Tuning an antibody against a PqqD family protein

The target is a PqqD family protein from Bacillaceae: MLLNEELARDCFYQVNKENTCKELNSQMYIWNQQNNTYYKIGEIGTVIWEYCKYPISEQQIVAMLMEDYEVSKEECEQQVEYFLAELLADNLLVKVDLKGCLE

The starting binder is an antibody Fv: VH: EVQLVQSGAEVKKPGSSVKVSCKASGGTFSWYAISWVRQAPGQGLEWMGGINPLYGTTNYAQKFQGRVTITADESTSTAYMELSSLRSEDTAVYYCARGRNGTLPFDFDSWGQGTLVTVSS VL: NFMLTQPHSVSESPGKTVTISCTRSSGSEEFLVVYWYQQRPGSAPTTVIYRINERPSGVPDRFSGSIDSSSNSASLTISGLKTEDEADYYCQSLDFDLDAAVFGGGTKLTVL

Modelled complex:
């Protein structure tokens, strides 16, 4: 089935499978062996990371978080955008290439 | 770019409290962790605690548990460290330091100028 | 829950290379992640190395960092030593048990 051109333009994210989510003394981290660094992600970051095990859009992440947490849409969008941008910058997430979803 | 400007030097009596401020300019305040690090005269750096607004957490070094309170005011982009029950060994320069972001809270990329707190009888 | 041990002082002549060590005590099996800070007298610290070997903008490439996992240690290396490099240097790592930063005791570098 061909994707709708509008759907194909959505940006989707997925975990970079070369990184490992680790629990260290009851706290959650992403271990990036390429730069040998631990990134602290906390409880909310862990939830987002689990969502990103399969391709997911920023809009979908926000919608899922707002179902489970008391947060305004604007605050949730800003925090998710910031979190995704940080993880992309260090290659912890990748953008999934779904027609025009690069950049 | 980012500047951390701390409140001025203070002279305190034993048993009192001090509250040091750290005003951040540049960037979005709530996205960065702020730590407090002190340095006694002639001594090394000692981490006291920090606040991580990305995850809504505050954490303190065990040595200072019960005496230190770290807070932040997003509307003024200012973090605070309050140390109570002061003793002479608390005489030090107190620095605030900014973590690069909430996921790298101990990757300090900016330091305040320091605040000398002198505790004397 | 661990300590970071640095030599108290090191010295070397201009133009030469100096290495400052930072050794983690036992008690952690996690990969050692180390940051390096330079502090001149009367000044706040500044970052010279984050993580293993990343330099902030403006830090010359003669500053480099390394990790030796077998000896549970990190090193800051300054090549082409200049008199302006004379300062105190601190290593810092993350204590996962305490969710805290840990600093080494500091090393005074003298450039003779």
């Amino acid at each position: 089935m061909l994707l709708n051109e509008e759907l194909a333009r959505d940006c989707f994210y997925q975990v970079n499978k070369e990184n490992t989510c680790k629990e260290l003394n009851s706290q959650m981290y992403i271990w990036n062996q390429q730069n040998n660094t631990y990134y602290k992600i906390g409880e909310i970051g862990t939830v987002i990371w689990e969502y990103c095990k399969y391709p997911i859009s920023e809009q979908q992440i926000v919608a899922m978080l707002m179902e489970d947490y008391e947060v305004s849409k604007e605050e949730c969008e800003q925090q998710v955008e910031y979190f995704l941008a940080e993880l992309l910058a260090d290659n912890l997430l990748v953008k999934v290439d779904l027609k025009g979803c690069l950049e | 770019e980012v500047q951390l400007v701390q409140s001025g030097a203070e002279v305190k009596k034993p048993g009192s409290s001090v509250k040091v401020s750290c005003k951040a300019s540049g960037g979005t305040f709530s996205w960065y962790a702020i730590s407090w690090v002190r340095q006694a005269p002639g001594q090394g750096l000692e981490w006291m605690g920090g606040i991580n607004p990305l995850y809504g957490t505050t954490n303190y070094a065990q040595k200072f548990q019960g005496r230190v309170t770290i807070t932040a005011d997003e509307s003024t982009s200012t973090a605070y460290m309050e140390l109570s029950s002061l003793r002479s060994e608390d005489t030090a320069v107190y620095y605030c330091a900014r973590g690069r972001n909430g996921t790298l809270p101990f990757d300090f990329d900016s330091w305040g100028q320091g605040t000398l707190v002198t505790v004397s009888s | 829950n661990f300590m970071l041990t640095q030599p108290h002082s090191v010295s070397e002549s201009p133009g030469k290379t100096v290495t400052i060590s930072c050794t983690r005590s036992s008690g952690s099996e996690e990969f050692l992640v180390v940051y390096w800070y330079q502090q001149r007298p009367g000044s706040a610290p500044t970052t010279v190395i984050y993580r293993i070997n990343e330099r902030p903008s403006g830090v010359p490439d003669r500053f480099s960092g390394s990790i030796d996992s077998s000896s549970n240690s990190a090193s800051l290396t300054i090549s082409g030593l200049k008199t302006e490099d004379e300062a105190d240097y601190y290593c810092q790592s993350l204590d996962f048990d305490l969710d805290a930063a840990v600093f080494g005791g500091g090393t005074k570098l003298t450039v003779l």

Binder residues carry H: for the heavy chain or L: for the light chain and are numbered sequentially along each; residues without a prefix belong to the target. Every structure and binding outcome here comes from a model, and none has been measured.

The site has two parts. The light chain mostly covers strands bearing Leu24, Tyr29, Trp31 and Tyr38, while the heavy chain reaches from Tyr39 and Lys40 across to a helix bearing Tyr82, Phe83 and Glu86. Each design is made from the current lead, initially the starting binder, and compared with it.

The binder bearing L:Asp99Lys is predicted to engage the target less tightly than the current lead does. The aspartate, in CDR-L3, lies against Gln27 and forms a salt bridge with Lys40. The variant has no reliable pose, but placing two positive charges together is a likely cause.

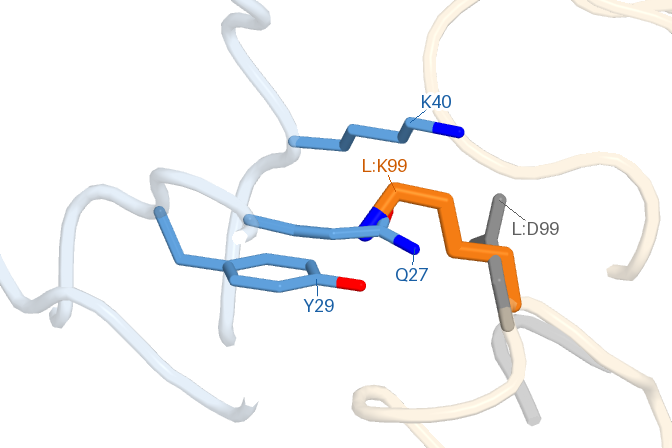
L:Asp99Lys near Gln27 and Lys40, with the old side chain gray, the new one orange and target residues blue. The close-ups each come from a single predicted structure, whose polar contacts are dashed; the text goes by what most predictions agree on, which may be fewer bonds.

The H:Leu104Tyr variant is also expected to bind less tightly. The leucine, in CDR-H3, rests on Tyr39. The model cannot place the mutant with confidence, so crowding by the larger ring is only a guess.

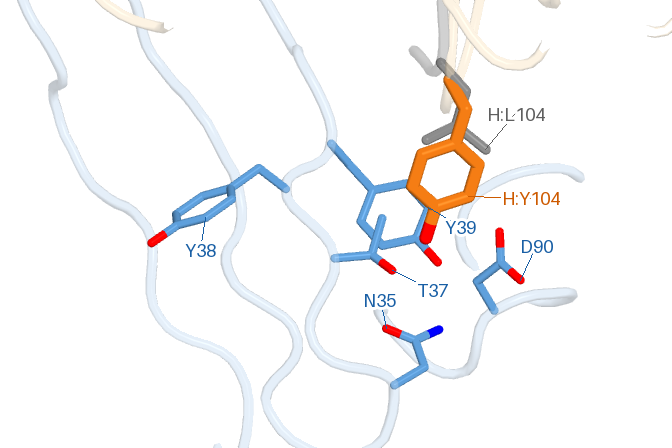
H:Leu104Tyr beside Thr37, Tyr38 and Tyr39.

For L:Arg51Glu, the computed result is a loss in affinity. This CDR-L2 arginine touches Thr37 and hydrogen bonds to it. Glutamate is shorter and oppositely charged, and either difference could matter; its own contacts remain uncertain.

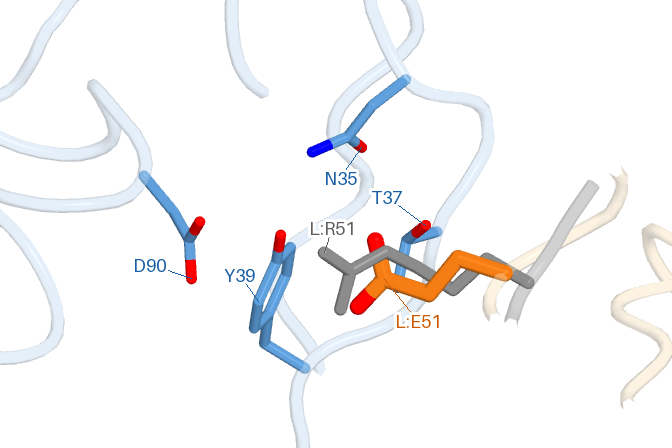
L:Arg51Glu with Asn35, Thr37, Tyr39 and Asp90.

When it comes to H:Thr103Ile, predicted binding stays about where it was. Both side chains, in CDR-H3, sit against Tyr39 and Phe83, and the backbone hydrogen bond with Lys40 survives. Both branch close to the backbone, so the tie suggests that threonine's hydroxyl adds little. The current lead keeps threonine.

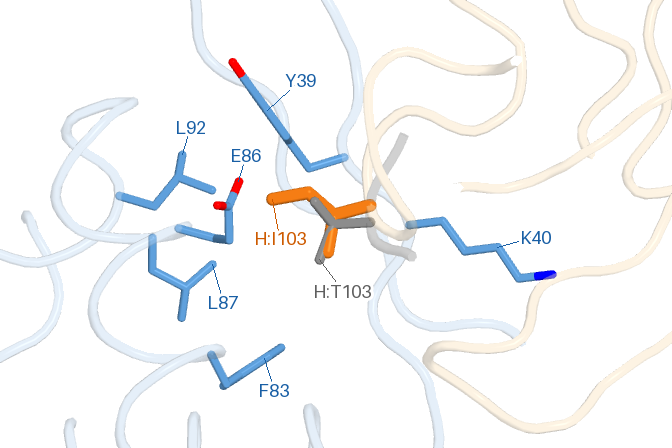
H:Thr103Ile among Tyr39, Lys40 and Phe83.

The design bearing L:Asp99Glu is modelled to hold the target less tightly than the current lead. It keeps the negative charge that paired with Lys40, yet yields no dependable pose. Charge alone seems insufficient: one extra methylene may put the carboxylate in the wrong place.

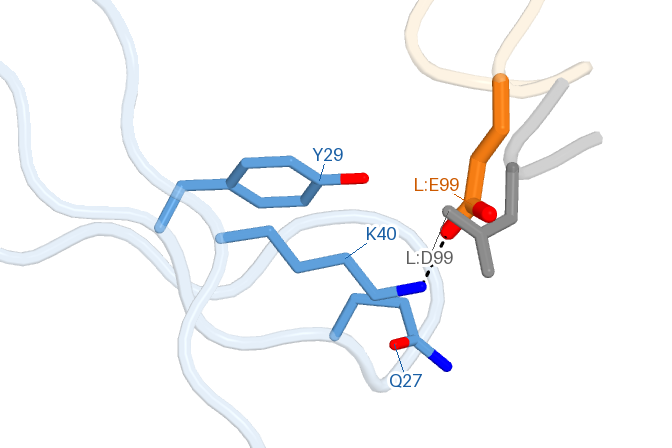
L:Asp99Glu near Gln27, Tyr29 and Lys40.

The variant combining H:Leu104Asn and L:Phe96Arg is predicted to bind more weakly. In the current lead, the leucine meets Tyr39 and the CDR-L3 phenylalanine nestles against Leu24, Tyr29 and Tyr38. Polar replacements plausibly suit these surfaces poorly, but the new contacts are unclear and this design cannot divide the blame.

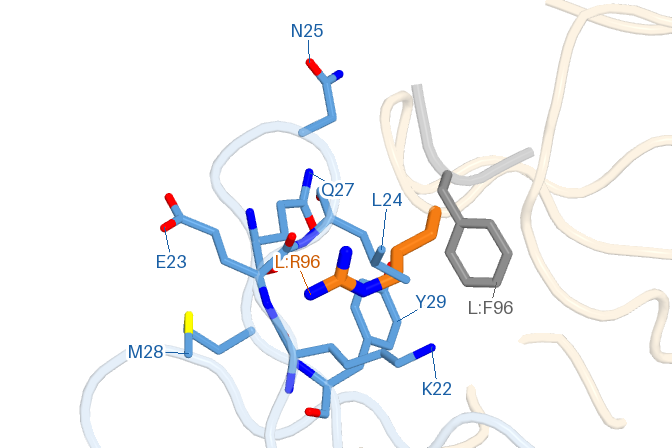
L:Phe96Arg with Leu24, Asn25 and Tyr29.

L:Phe96Asn on its own gives a computed loss in affinity. No trustworthy pose emerges, but a small amide probably cannot cover Leu24, Tyr29 and Tyr38 as the aromatic ring does.

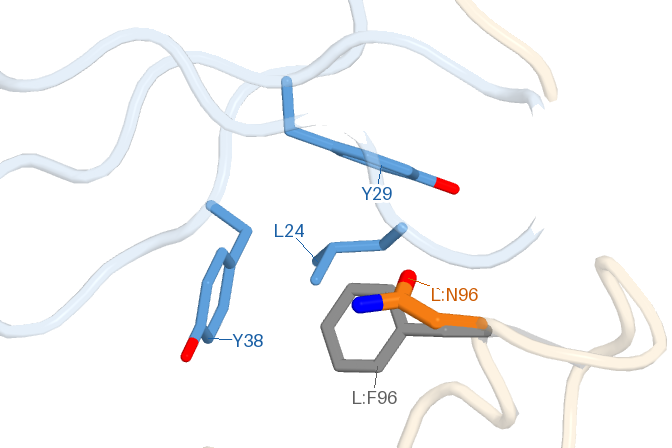
L:Phe96Asn facing Leu24, Tyr29 and Tyr38.

With L:Arg51Met, predicted binding gets worse. Methionine offers much of arginine's length without its charged tip, and the model cannot say whether it still reaches Thr37. Taken with the glutamate result, this hints that the position prefers a long, positively charged side chain.

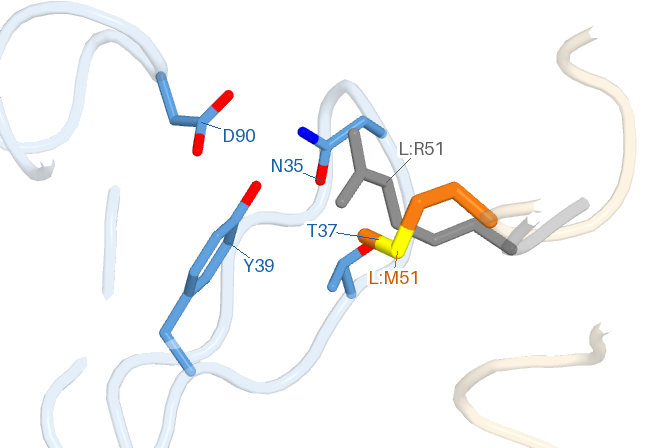
L:Arg51Met near Asn35, Thr37 and Asp90.

The binder bearing H:Ser30Arg is predicted to engage the target more tightly, and it becomes the current lead. The CDR-H1 serine makes no lasting contact, whereas arginine hydrogen bonds to Gln78 on the helix, so the added reach probably helps. Elsewhere, H:Trp31 picks up Gln79 and L:Val33 picks up Thr37, while H:Asn101 stops packing against Glu86. L:Arg51 loses its hydrogen bond to Thr37, so that bond alone may not explain the preference for arginine there.

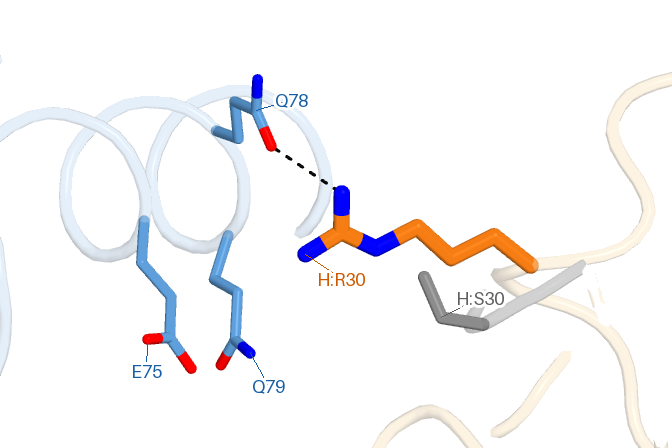
H:Ser30Arg alongside Glu75, Gln78 and Gln79.

Made on this new background, the H:Leu104Tyr variant is expected to bind far less tightly than the current lead. Leucine's contact with Tyr39 again gives way to an uncertain pose. Two losses with the same mutation suggest that this spot has little tolerance for a bulky, polar-tipped ring.

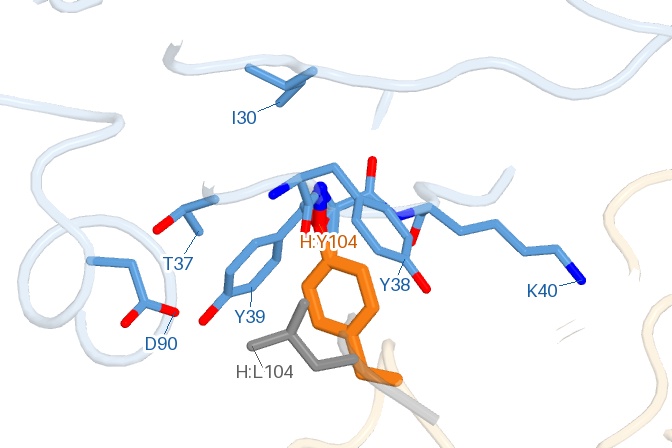
H:Leu104Tyr with Thr37, Tyr39 and Lys40.

Pairing H:Asn52His with L:Phe96Asp brings a large computed loss in affinity. The CDR-H2 asparagine only grazes Lys40, while the phenylalanine covers Leu24, Tyr29 and Tyr38. Trading that ring for a charge is the likelier culprit, given L:Phe96Asn, but the model settles on no clear arrangement and the histidine may contribute.

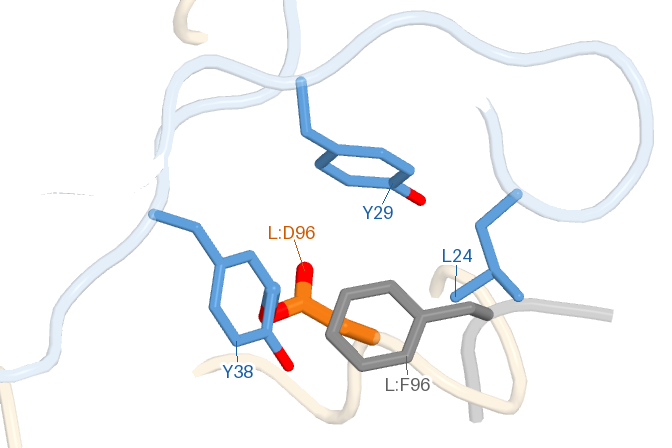
L:Phe96Asp beside Leu24, Tyr29 and Tyr38.

When it comes to H:Thr103Tyr, predicted binding gets far better. In the current lead, threonine touches Tyr39 and shares a backbone hydrogen bond with Lys40. Tyrosine keeps both and also packs against Lys40, Ile41, Tyr82, Phe83, Glu86 and Leu87. Its ring appears to fill a space between strand and helix that threonine and isoleucine are too small to span.

New hydrogen bonds also link H:Tyr55 to the Ile41 backbone, the H:Gly102 backbone to Tyr82, and L:Glu30 to Tyr38. The mutation is carried forward with H:Ser30Arg.

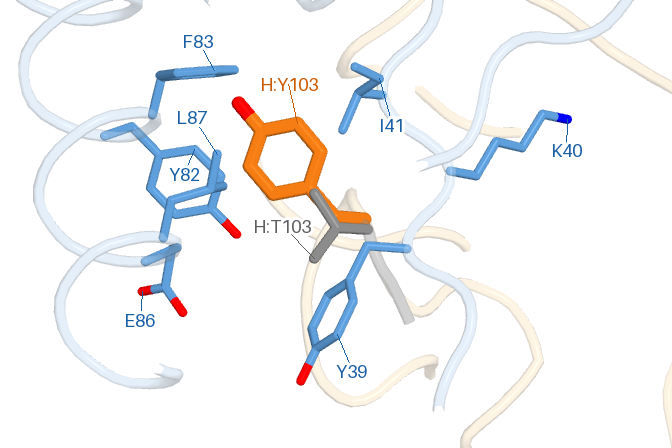
H:Thr103Tyr among Tyr39, Ile41, Tyr82, Phe83 and Leu87.

The design bearing H:Gly102Ile and L:Asp99Lys is modelled to engage the target far less tightly than the current lead. Beforehand, the CDR-H3 glycine bonds to Tyr82 through its backbone and the aspartate pairs with Lys40; afterward, the binder cannot be placed reliably. The charge reversal was already unfavorable alone, and isoleucine's share is unknown.

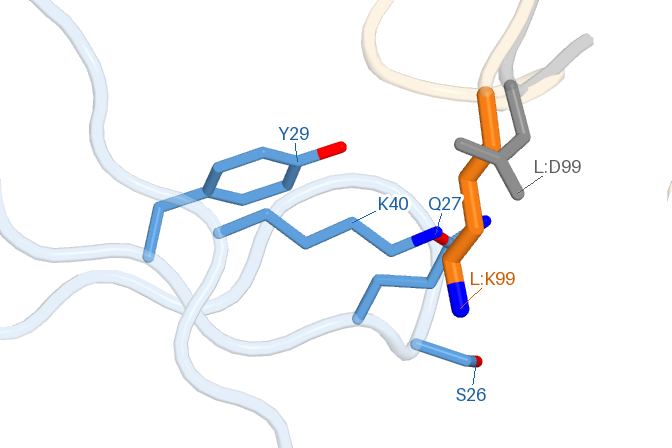
L:Asp99Lys with Ser26, Gln27, Tyr29 and Lys40.

The variant with H:Gly102Leu and L:Glu30Phe is predicted to bind far more tightly, and both mutations enter the current lead. Leucine retains the backbone hydrogen bond to Tyr82 and lays a side chain against that residue. In CDR-L1, glutamate had touched Leu24 and Tyr38, with a salt bridge to Lys22 and a hydrogen bond to Tyr38. Phenylalanine gives up those polar links and packs against Lys22, Leu24, Tyr29 and Tyr38.

Meanwhile, H:Tyr55 leaves Ile41 and the Lys40 backbone to hydrogen bond with Gln79, H:Leu54 meets Gln79, and H:Asn101 packs against Glu86 again. Burying more nonpolar surface could explain the gain, though neither mutation can be credited alone.

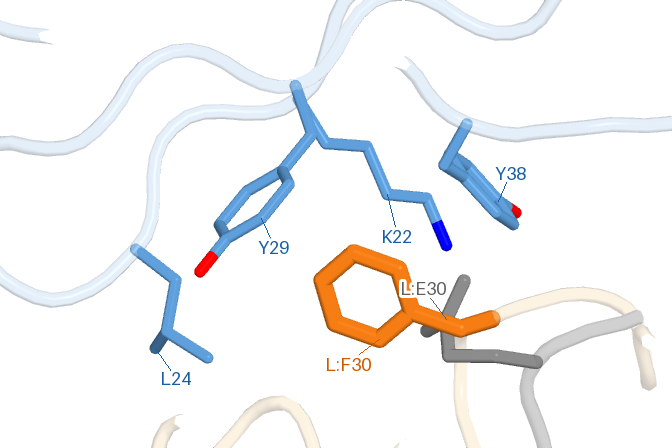
L:Glu30Phe facing Lys22, Leu24, Tyr29 and Tyr38.

L:Phe30Arg together with L:Asp97Leu gives a computed loss in affinity, and neither is kept. Arginine holds none of phenylalanine's contacts. Nearby, L:Glu29 loses its backbone hydrogen bond to Lys22, and L:Phe31 loses both its contact with the target's Trp31 and its backbone bond to Tyr38. The CDR-L3 leucine preserves a backbone bond to Asn25 and adds packing there, while H:Pro105 gains Lys40 and L:Leu32 gains Tyr38. A loosened CDR-L1 seems the likelier cause, although the mutations are not tested separately.

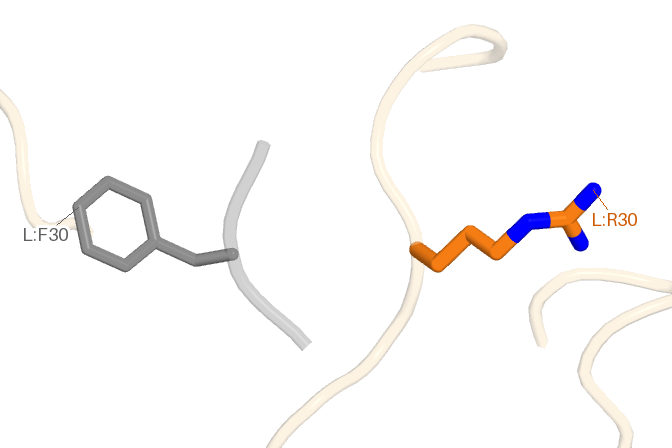
L:Phe30Arg, with no target residue near enough to be drawn.

The best design overall carries H:Ser30Arg, H:Gly102Leu, H:Thr103Tyr and L:Glu30Phe. It has a confidently modelled interface and is predicted to bind far better than the start.

Its sequence is: VH: EVQLVQSGAEVKKPGSSVKVSCKASGGTFRWYAISWVRQAPGQGLEWMGGINPLYGTTNYAQKFQGRVTITADESTSTAYMELSSLRSEDTAVYYCARGRNLYLPFDFDSWGQGTLVTVSS VL: NFMLTQPHSVSESPGKTVTISCTRSSGSEFFLVVYWYQQRPGSAPTTVIYRINERPSGVPDRFSGSIDSSSNSASLTISGLKTEDEADYYCQSLDFDLDAAVFGGGTKLTVL

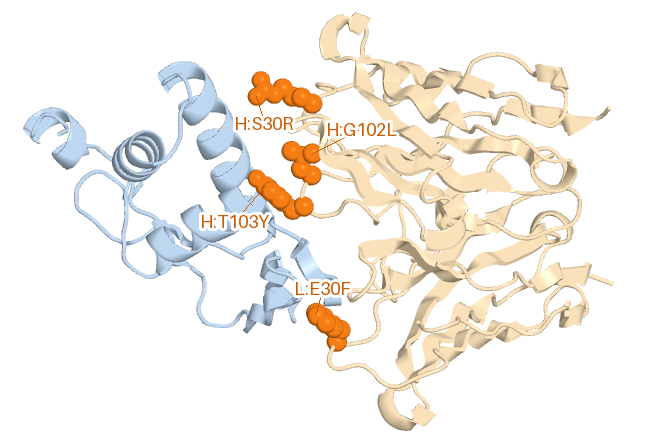
The whole final complex, with the target pale blue, the binder pale orange and side chains that differ from the start as orange spheres.

For this target, the predictions favor a large aromatic side chain at H:103, where tyrosine bridges strand and helix while its backbone pairs with Lys40. They favor leucine at H:104 against Tyr39, and phenylalanine at L:96 over Tyr29 and Tyr38. Leucine at H:102 on Tyr82 and phenylalanine at L:30 on the patch around Leu24 are supported as a pair. Around these nonpolar contacts, the preferred polar residues are arginine at H:30, reaching Gln78 and forming a salt bridge with Glu75, arginine at L:51 beside Thr37, and aspartate at L:99 opposite Lys40.

The same predictions argue against polar or charged replacements for the light-chain phenylalanines at L:96 and, less certainly, L:30. They also discourage tyrosine at H:104, glutamate or methionine at L:51, and either reversing the charge or lengthening the side chain at L:99.